Designing a nanobody against an IS200/IS605 family transposase

The target is an IS200/IS605 family transposase from a Planctomycetota bacterium. Its binding site spans a strand and the helices around it.

Target sequence: MAHTYTRILIHMVFATIERSPLIHAELKPSLHAYMAGTVRNLGPHLYALNGVDDHCHLILDLPPKLALADFANQLKASTTKWVKKEHGADFGWQRGYGAFSMNQESLSRAVRYVETQEEHHKQTTFRDELESFVRLHGMEADPEFIDGEWKRA

Starting nanobody: EVQLVESGGGLVQPGGSLRLSCAASGRTDRINYMAWFRQAPGQEREFVAGINLLFGSTLYADSVRGRFTNSRDNSKNTLYLQMNSLRAEDTAVYYCAALDIYVGGSRHYPGLYLYWGQGTLVTVSS

Predicted complex (target, then binder):
């Protein structure tokens, strides 16, 4: 990109199958390390990564040549394979994701939000959180999407 | 590439104090979190203290809370660990580590960190 300037800041969220609490405390640190490595290999610049037992948040700068859907699919596929290999258990991500753009002056607030996810979710579910982000970005919350049900597969 | 060099280790008596330094050089513009780990013989590396370079907030392992203080100079190129009220169980090689992202509860995990110093030995003995 010799003469191209981009700043495509994305807050991405996705959840485990049916929002099951599959990301146990003993799995979480190594999963996050694996995910961070995978994101670096795929190309985005990762600013923050965190989550709790049923979902993950990423703050990233997306390269202009990488389609968001391709990135999400590759990250999910790679991490699913890794977890199954390391733990031998049924693991998977819910189909779909949330992805919300932001400007540069919002970046530090977004990073803080992601860094403090454990504290936030003591009182707020993923459904409430996702619904709030959908409304904040001027969209109507779709109960089928928010609930993460498998029926659309 | 980022290089981290620890200094300030040594022999100290129980109840004494010691100050460790970690000088960072190279492409430090992408470092967003720095931490101290320690490793005693036969043990795994253990998180000691960390600092978020964006917010300046610090975090301490329970075993050192109230005794150790993490700080940095205004240039943010040097991280310090002030260790007070030292005990025999604080004997370890102390490592400085750096990370390019912010991660909540997983920041205690050594496998997350990209850059490591060579370590500086702290011995607490009478």
């Amino acid at each position: 990109m010799a003469h191209t300037y981009t700043r495509i800041l994305i807050h991405m969220v996705f959840a485990t199958i049916e929002r099951s609490p599959l990301i146990h405390a003993e799995l979480k640190p190594s999963l996050h390390a694996y995910m961070a490595g995978t994101v670096r290999n795929l190309g985005p610049h990762l600013y923050a990564l965190n989550g709790v037992d049923d979902h993950c948040h990423l703050i990233l700068d997306l390269p202009p040549k990488l389609a968001l859907a391709d990135f999400a699919n590759q990250l999910k596929a790679s991490t699913t394979k890794w977890v199954k290999k390391e733990h031998g258990a049924d693991f998977g991500w819910q189909r779909g994701y949330g992805a919300f753009s932001m400007n540069q002056e919002s970046l530090s607030r977004a990073v803080r939000y992601v860094e403090t996810q454990e504290e936030h979710h003591k009182q707020t579910t993923f459904r409430d959180e996702l619904e709030s982000f959908v409304r904040l970005h001027g969209m109507e919350a779709d109960p089928e999407f928010i609930d993460g049900e498998w029926k659309r597969a | 590439e980022v290089q981290l060099v620890e200094s300030g280790g040594g022999l100290v008596q129980p109840g004494g104090s010691l100050r460790l330094s970690c000088a960072a050089s190279g492409r430090t513009d992408r470092i967003n979190y720095m931490a101290w780990f320690r490793q005693a013989p036969g043990q795994e590396r253990e998180f000691v203290a960390g600092i978020n370079l964006l917010f300046g907030s610090t975090l301490y392992a329970d075993s050192v809370r109230g005794r150790f203080t993490n700080s940095r100079d205004n240039s943010k190129n040097t991280l310090y660990l002030q260790m007070n009220s030292l005990r025999a169980e604080d004997t370890a090689v102390y490592y400085c580590a750096a990370l390019d992202i912010y991660v909540g509860g997983s920041r205690h995990y050594p496998g997350l960190y990209l850059y490591w110093g060579q370590g500086t030995l702290v011995t607490v003995s009478s």

All structures and binding effects here come from computation, and none are laboratory measurements. Numbering runs sequentially along each chain, without an antibody scheme. Substitutions are always in the binder, and the residues they touch are the target's. Each step is compared with the best design so far, initially the starting nanobody.

What is your call on G to S at position 105 with L to T at position 114: keep, cut or indifferent? In CDR3, G105 hydrogen-bonds through its backbone to E118, and L114 rests against R40. Cut; predicted binding is far worse. No reliable pose emerges, and neither substitution can be blamed alone.

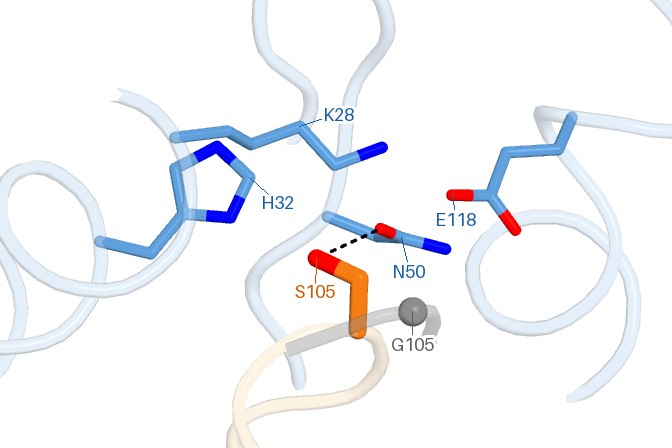
G to S at position 105 near target K28, H32, N50 and E118, with the old side chain gray, the new orange and target residues blue. Each close-up shows one of several predicted models, with close polar atoms joined by dashes; the text follows the consensus of the predictions, so the two can differ.

Should R to F at position 107 go into affinity maturation? This CDR3 arginine has no steady target contact. No; it is predicted to undermine binding badly. The model cannot place the binder with confidence, which the contacts do not explain.

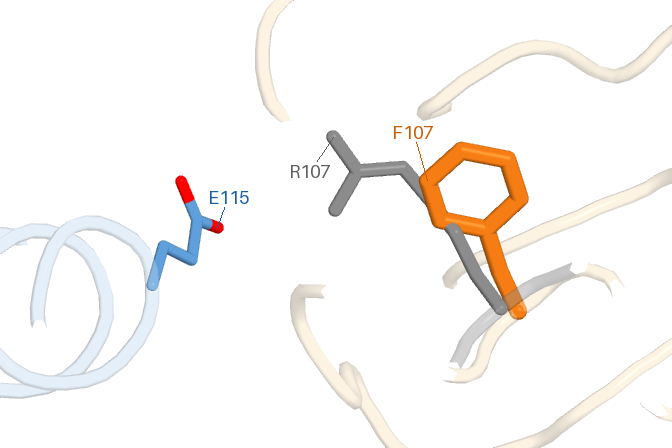
R to F at position 107, with target E115.

Would S to I at position 106 with Y to W at position 109 be a step backward? In CDR3, S106 touches P29 and hydrogen-bonds to H32, while Y109 lies on P29, S30 and A33. Yes, predicted binding worsens sharply. The pose becomes uncertain. Both replacements are bulkier and isoleucine has no hydroxyl, so crowding or a lost hydrogen bond could be responsible.

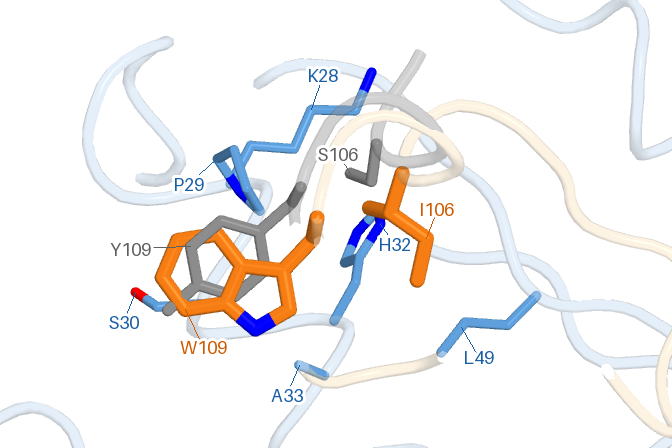
S to I at position 106 and Y to W at position 109, with target P29, S30, H32 and A33.

In the model, does G to H at position 105 tighten or loosen the complex? The glycine offers only its backbone bond to E118. It tightens the modelled complex and is carried forward. Histidine keeps that bond and also leans against E118, while binder Y102 gains contact with target A48. The added contact surface probably helps.

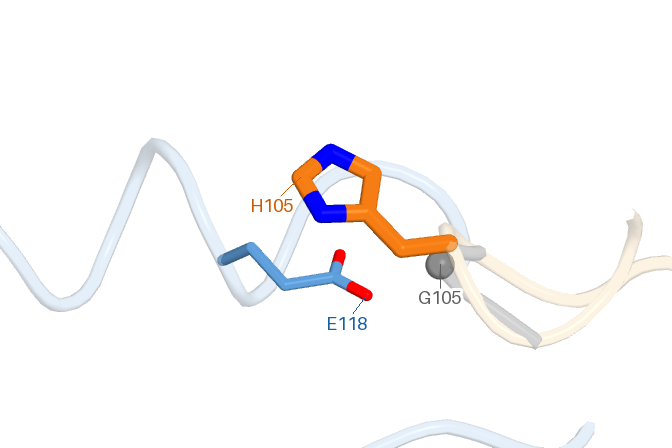
G to H at position 105, with target E118.

Would Y to V at position 102 make a stronger or weaker candidate? This CDR3 tyrosine pairs its backbone with Y47 and L49 and touches A48 and V111. Stronger, the prediction says, so it stays. Valine keeps the pairing and touches V111 and E115. Binder L54 and F55 now reach target V111, and binder R30 meets target H45. A smaller side chain may let the surrounding loops settle closer.

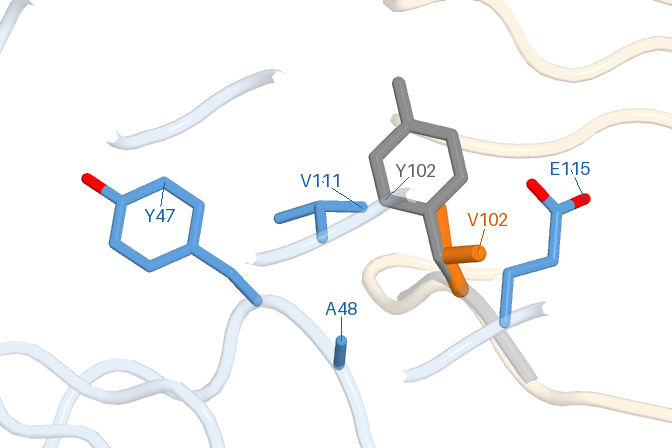
Y to V at position 102, with target Y47, A48, V111 and E115.

What happens to affinity with L to D at position 114? The leucine lies against R40. Predicted affinity falls steeply. Aspartate forms a salt bridge with R40, but binder Y109 loses target A33. Binder D100 already pairs with that arginine, so a second acid may add little while sacrificing nonpolar contact.

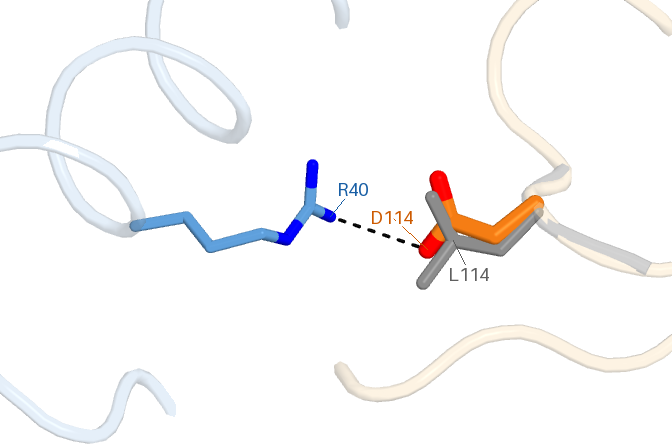
L to D at position 114, with target R40.

Is L to G at position 114 one to keep, cut or shrug at? The contact in question is again leucine's with R40. Cut; predicted binding worsens. Glycine makes no steady contact, suggesting that the leucine side chain contributes.

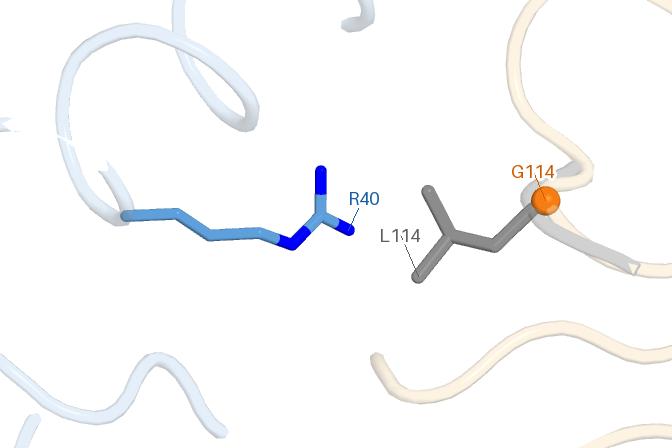
L to G at position 114, with target R40.

Should F to W at position 55 and L to Y at position 112 advance together? F55 in CDR2 covers S108, V111 and R112, and L112 in CDR3 touches A33. No; predicted binding suffers greatly. Tryptophan lets go of S108. Tyrosine hydrogen-bonds to target H32 while binder S106 loses its hold there. New polar contacts elsewhere do not compensate. The tyrosine may displace the serine, though neither substitution is tested alone.

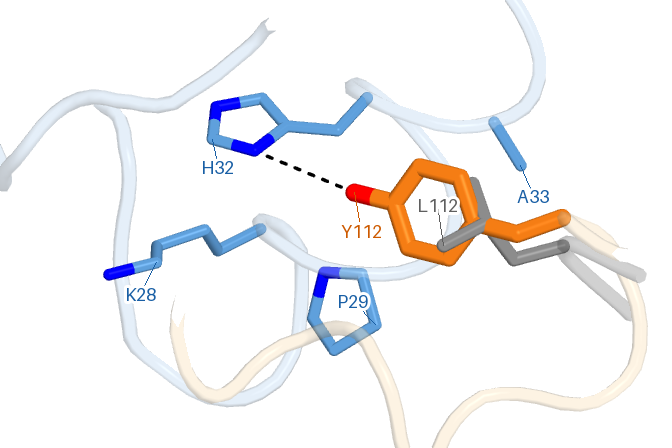
L to Y at position 112, with target K28, P29, H32 and A33.

Would L to Y at position 114 set the binder back? Leucine's partner here is R40. Yes, predicted binding worsens. Tyrosine also lies against R40, so the contacts leave the loss unexplained.

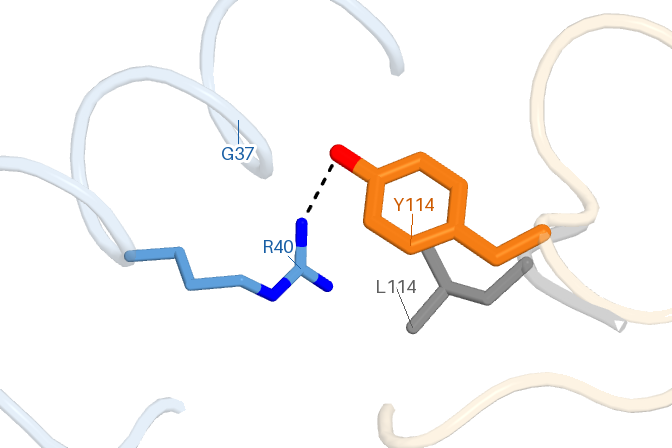
L to Y at position 114, with target G37 and R40.

Do D to E at position 100 and V to Y at position 102 tighten or loosen the modelled complex? D100 in CDR3 forms a salt bridge with R40, while V102 pairs with the strand and touches V111 and E115. They loosen it greatly in the model. The longer glutamate loses the bridge and only grazes L46. With tyrosine back, binder L54 and F55 leave target V111. Both changes plausibly cost something.

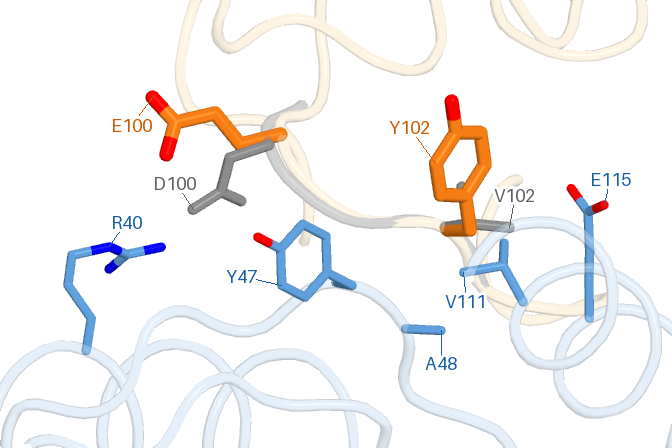
D to E at position 100 and V to Y at position 102, with target R40, Y47, A48, V111 and E115.

Would G to T at position 104 with Y to Q at position 109 give a stronger or weaker candidate? G104 in CDR3 brushes L49, N50, E115 and E118, and Y109 covers P29, S30 and A33. Much weaker, by prediction. No dependable pose is found. Threonine may crowd the loop, or the aromatic ring may be missed.

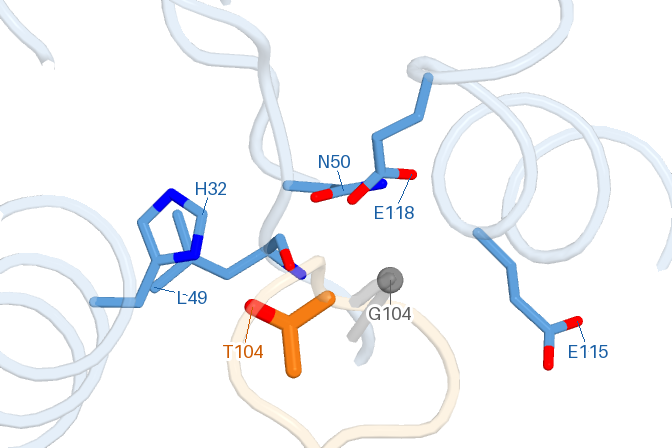
G to T at position 104, overlaid on the earlier design's pose, with target H32, L49, N50, E115 and E118.

How does affinity respond to G to P at position 104? The glycine only skims the surface around N50 and E115. Predicted affinity drops sharply. Proline presses on both residues, but binder H105 trades its backbone bond to target E118 for a side-chain one, and binder S106 loses packing against target H32. The loop probably needs a backbone shape that glycine permits.

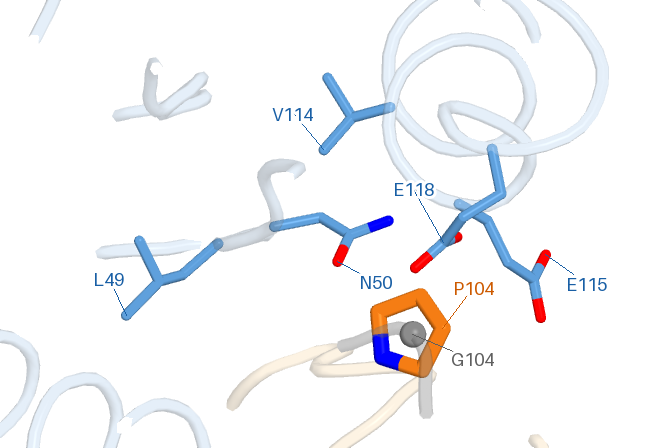
G to P at position 104, with target L49, N50, E115 and E118.

Keep, cut or indifferent on S to G at position 106? The serine nestles against P29 and H32, hydrogen-bonding to the latter. Cut; predicted binding is far worse. This substitution alone leaves the pose uncertain, suggesting that the small hydroxyl side chain anchors the loop.

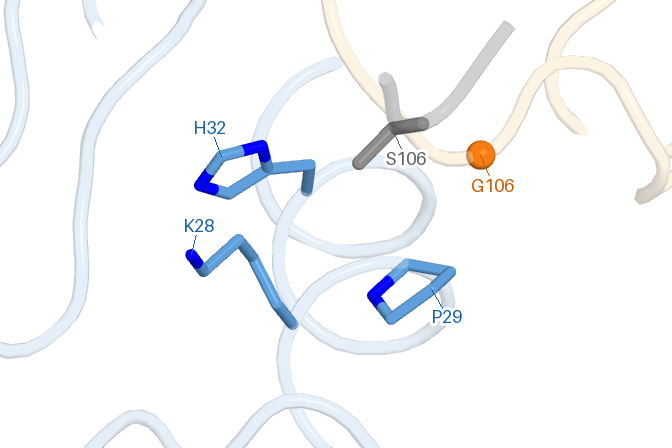
S to G at position 106, with target K28, P29 and H32.

Do D to E at position 100 and S to P at position 106 belong in the next round? The present residues bond to R40 and H32 respectively. No; they are predicted to damage binding severely. The binder has no convincing placement, perhaps because both polar anchors are disturbed.

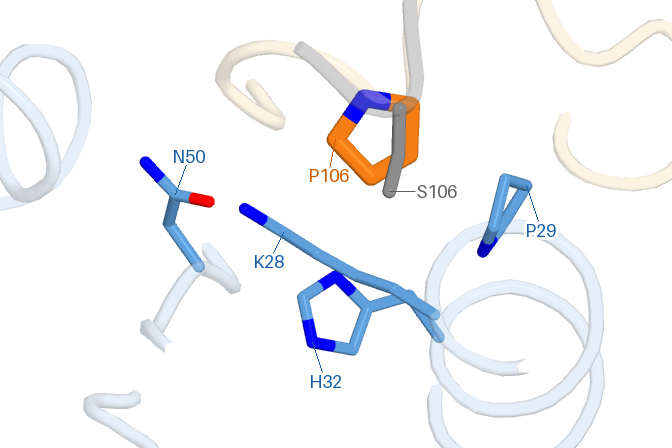
S to P at position 106, with target K28, P29, H32 and N50.

Would N to K at position 32 with I to V at position 101 be a step backward? N32 in CDR1 grazes Y47, and I101 in CDR3 rests on L46 and Y47. No, a predicted step forward, and both are kept. Lysine hydrogen-bonds to H45 and lies along Y47, while valine touches L46 and A48. The long lysine may use room left by the smaller valine, but their contributions cannot be separated.

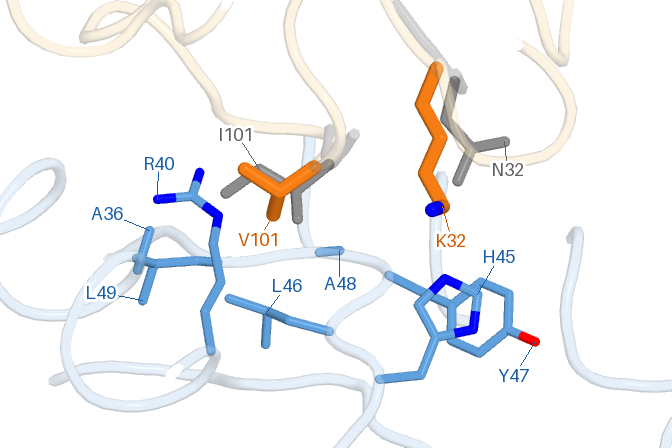
N to K at position 32 and I to V at position 101, with target H45, L46, Y47 and A48.

Does V to L at position 102 tighten or loosen the modelled complex? Valine pairs with Y47 and L49 and touches A48, V111 and E115. Neither; the prediction is about the same, and valine stays. Leucine retains the backbone pairing and the V111 contact, which may be what matters most here.

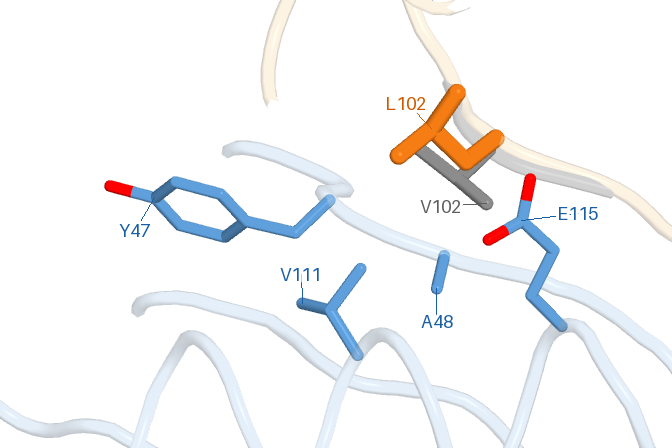
V to L at position 102, with target Y47, A48, V111 and E115.

On this updated design, does L to Y at position 114 make a stronger or weaker candidate? Leucine still rests on R40. Weaker, the model indicates. Tyrosine keeps that contact, and binder Y33 gains a hydrogen bond to target E115, so again the contacts offer no explanation.

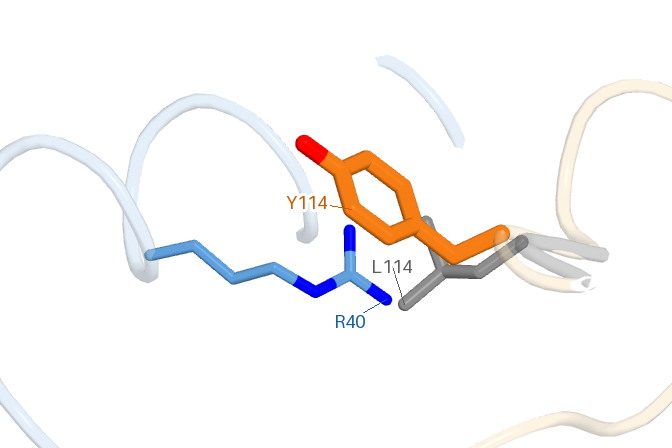
L to Y at position 114, with target R40.

What happens to affinity with L to D at position 54 and Y to R at position 109? L54 in CDR2 lightly touches V111, and Y109 lies on P29, S30 and A33. Predicted affinity falls a long way. No trustworthy pose remains. Both substitutions put charge beside largely nonpolar surface, and either could be the cause.

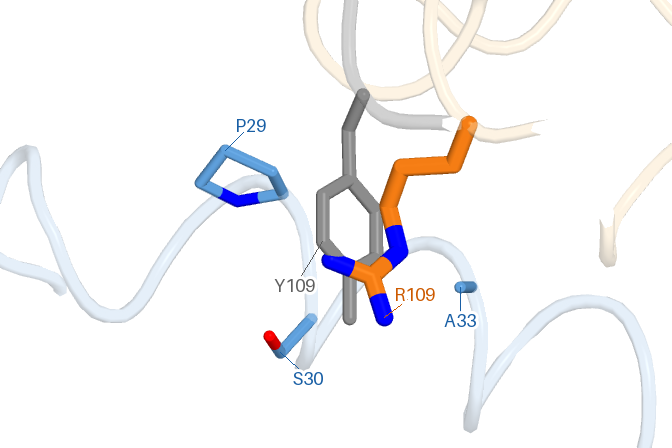
Y to R at position 109, with target P29, S30 and A33.

The best design overall carries K32, V101, V102 and H105. Its modelled interface is confident, and it is predicted to bind far better than the start.

Final sequence: EVQLVESGGGLVQPGGSLRLSCAASGRTDRIKYMAWFRQAPGQEREFVAGINLLFGSTLYADSVRGRFTNSRDNSKNTLYLQMNSLRAEDTAVYYCAALDVVVGHSRHYPGLYLYWGQGTLVTVSS

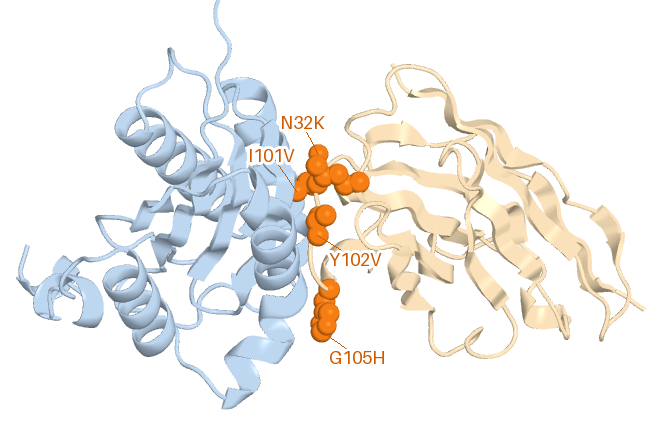
The whole final complex, with the target pale blue, the binder pale orange and side chains that differ from the start as orange spheres.

The predictions favor a CDR3 that pairs its backbone with target Y47 and L49, using a compact aliphatic residue at binder position 102, flanked by valines. They favor serine at 106 for target H32, histidine at 105 for target E118, and aspartate at 100 and leucine at 114 for target R40. Binder Y109 and L112 cover the helix around target A33, binder K32 reaches target H45 and Y47, and binder N52 and F55 meet the helix bearing target V111 and E115. Support for positions 32, 55, 100, 101, 109 and 112 rests on contacts and paired substitutions only.

The predictions argue against stiffening binder G104, removing the side chain of binder S106, replacing binder L114 with an acid, glycine or tyrosine, and putting phenylalanine in place of binder R107. They also caution that a new salt bridge or hydrogen bond can come with weaker computed binding when existing contacts are lost.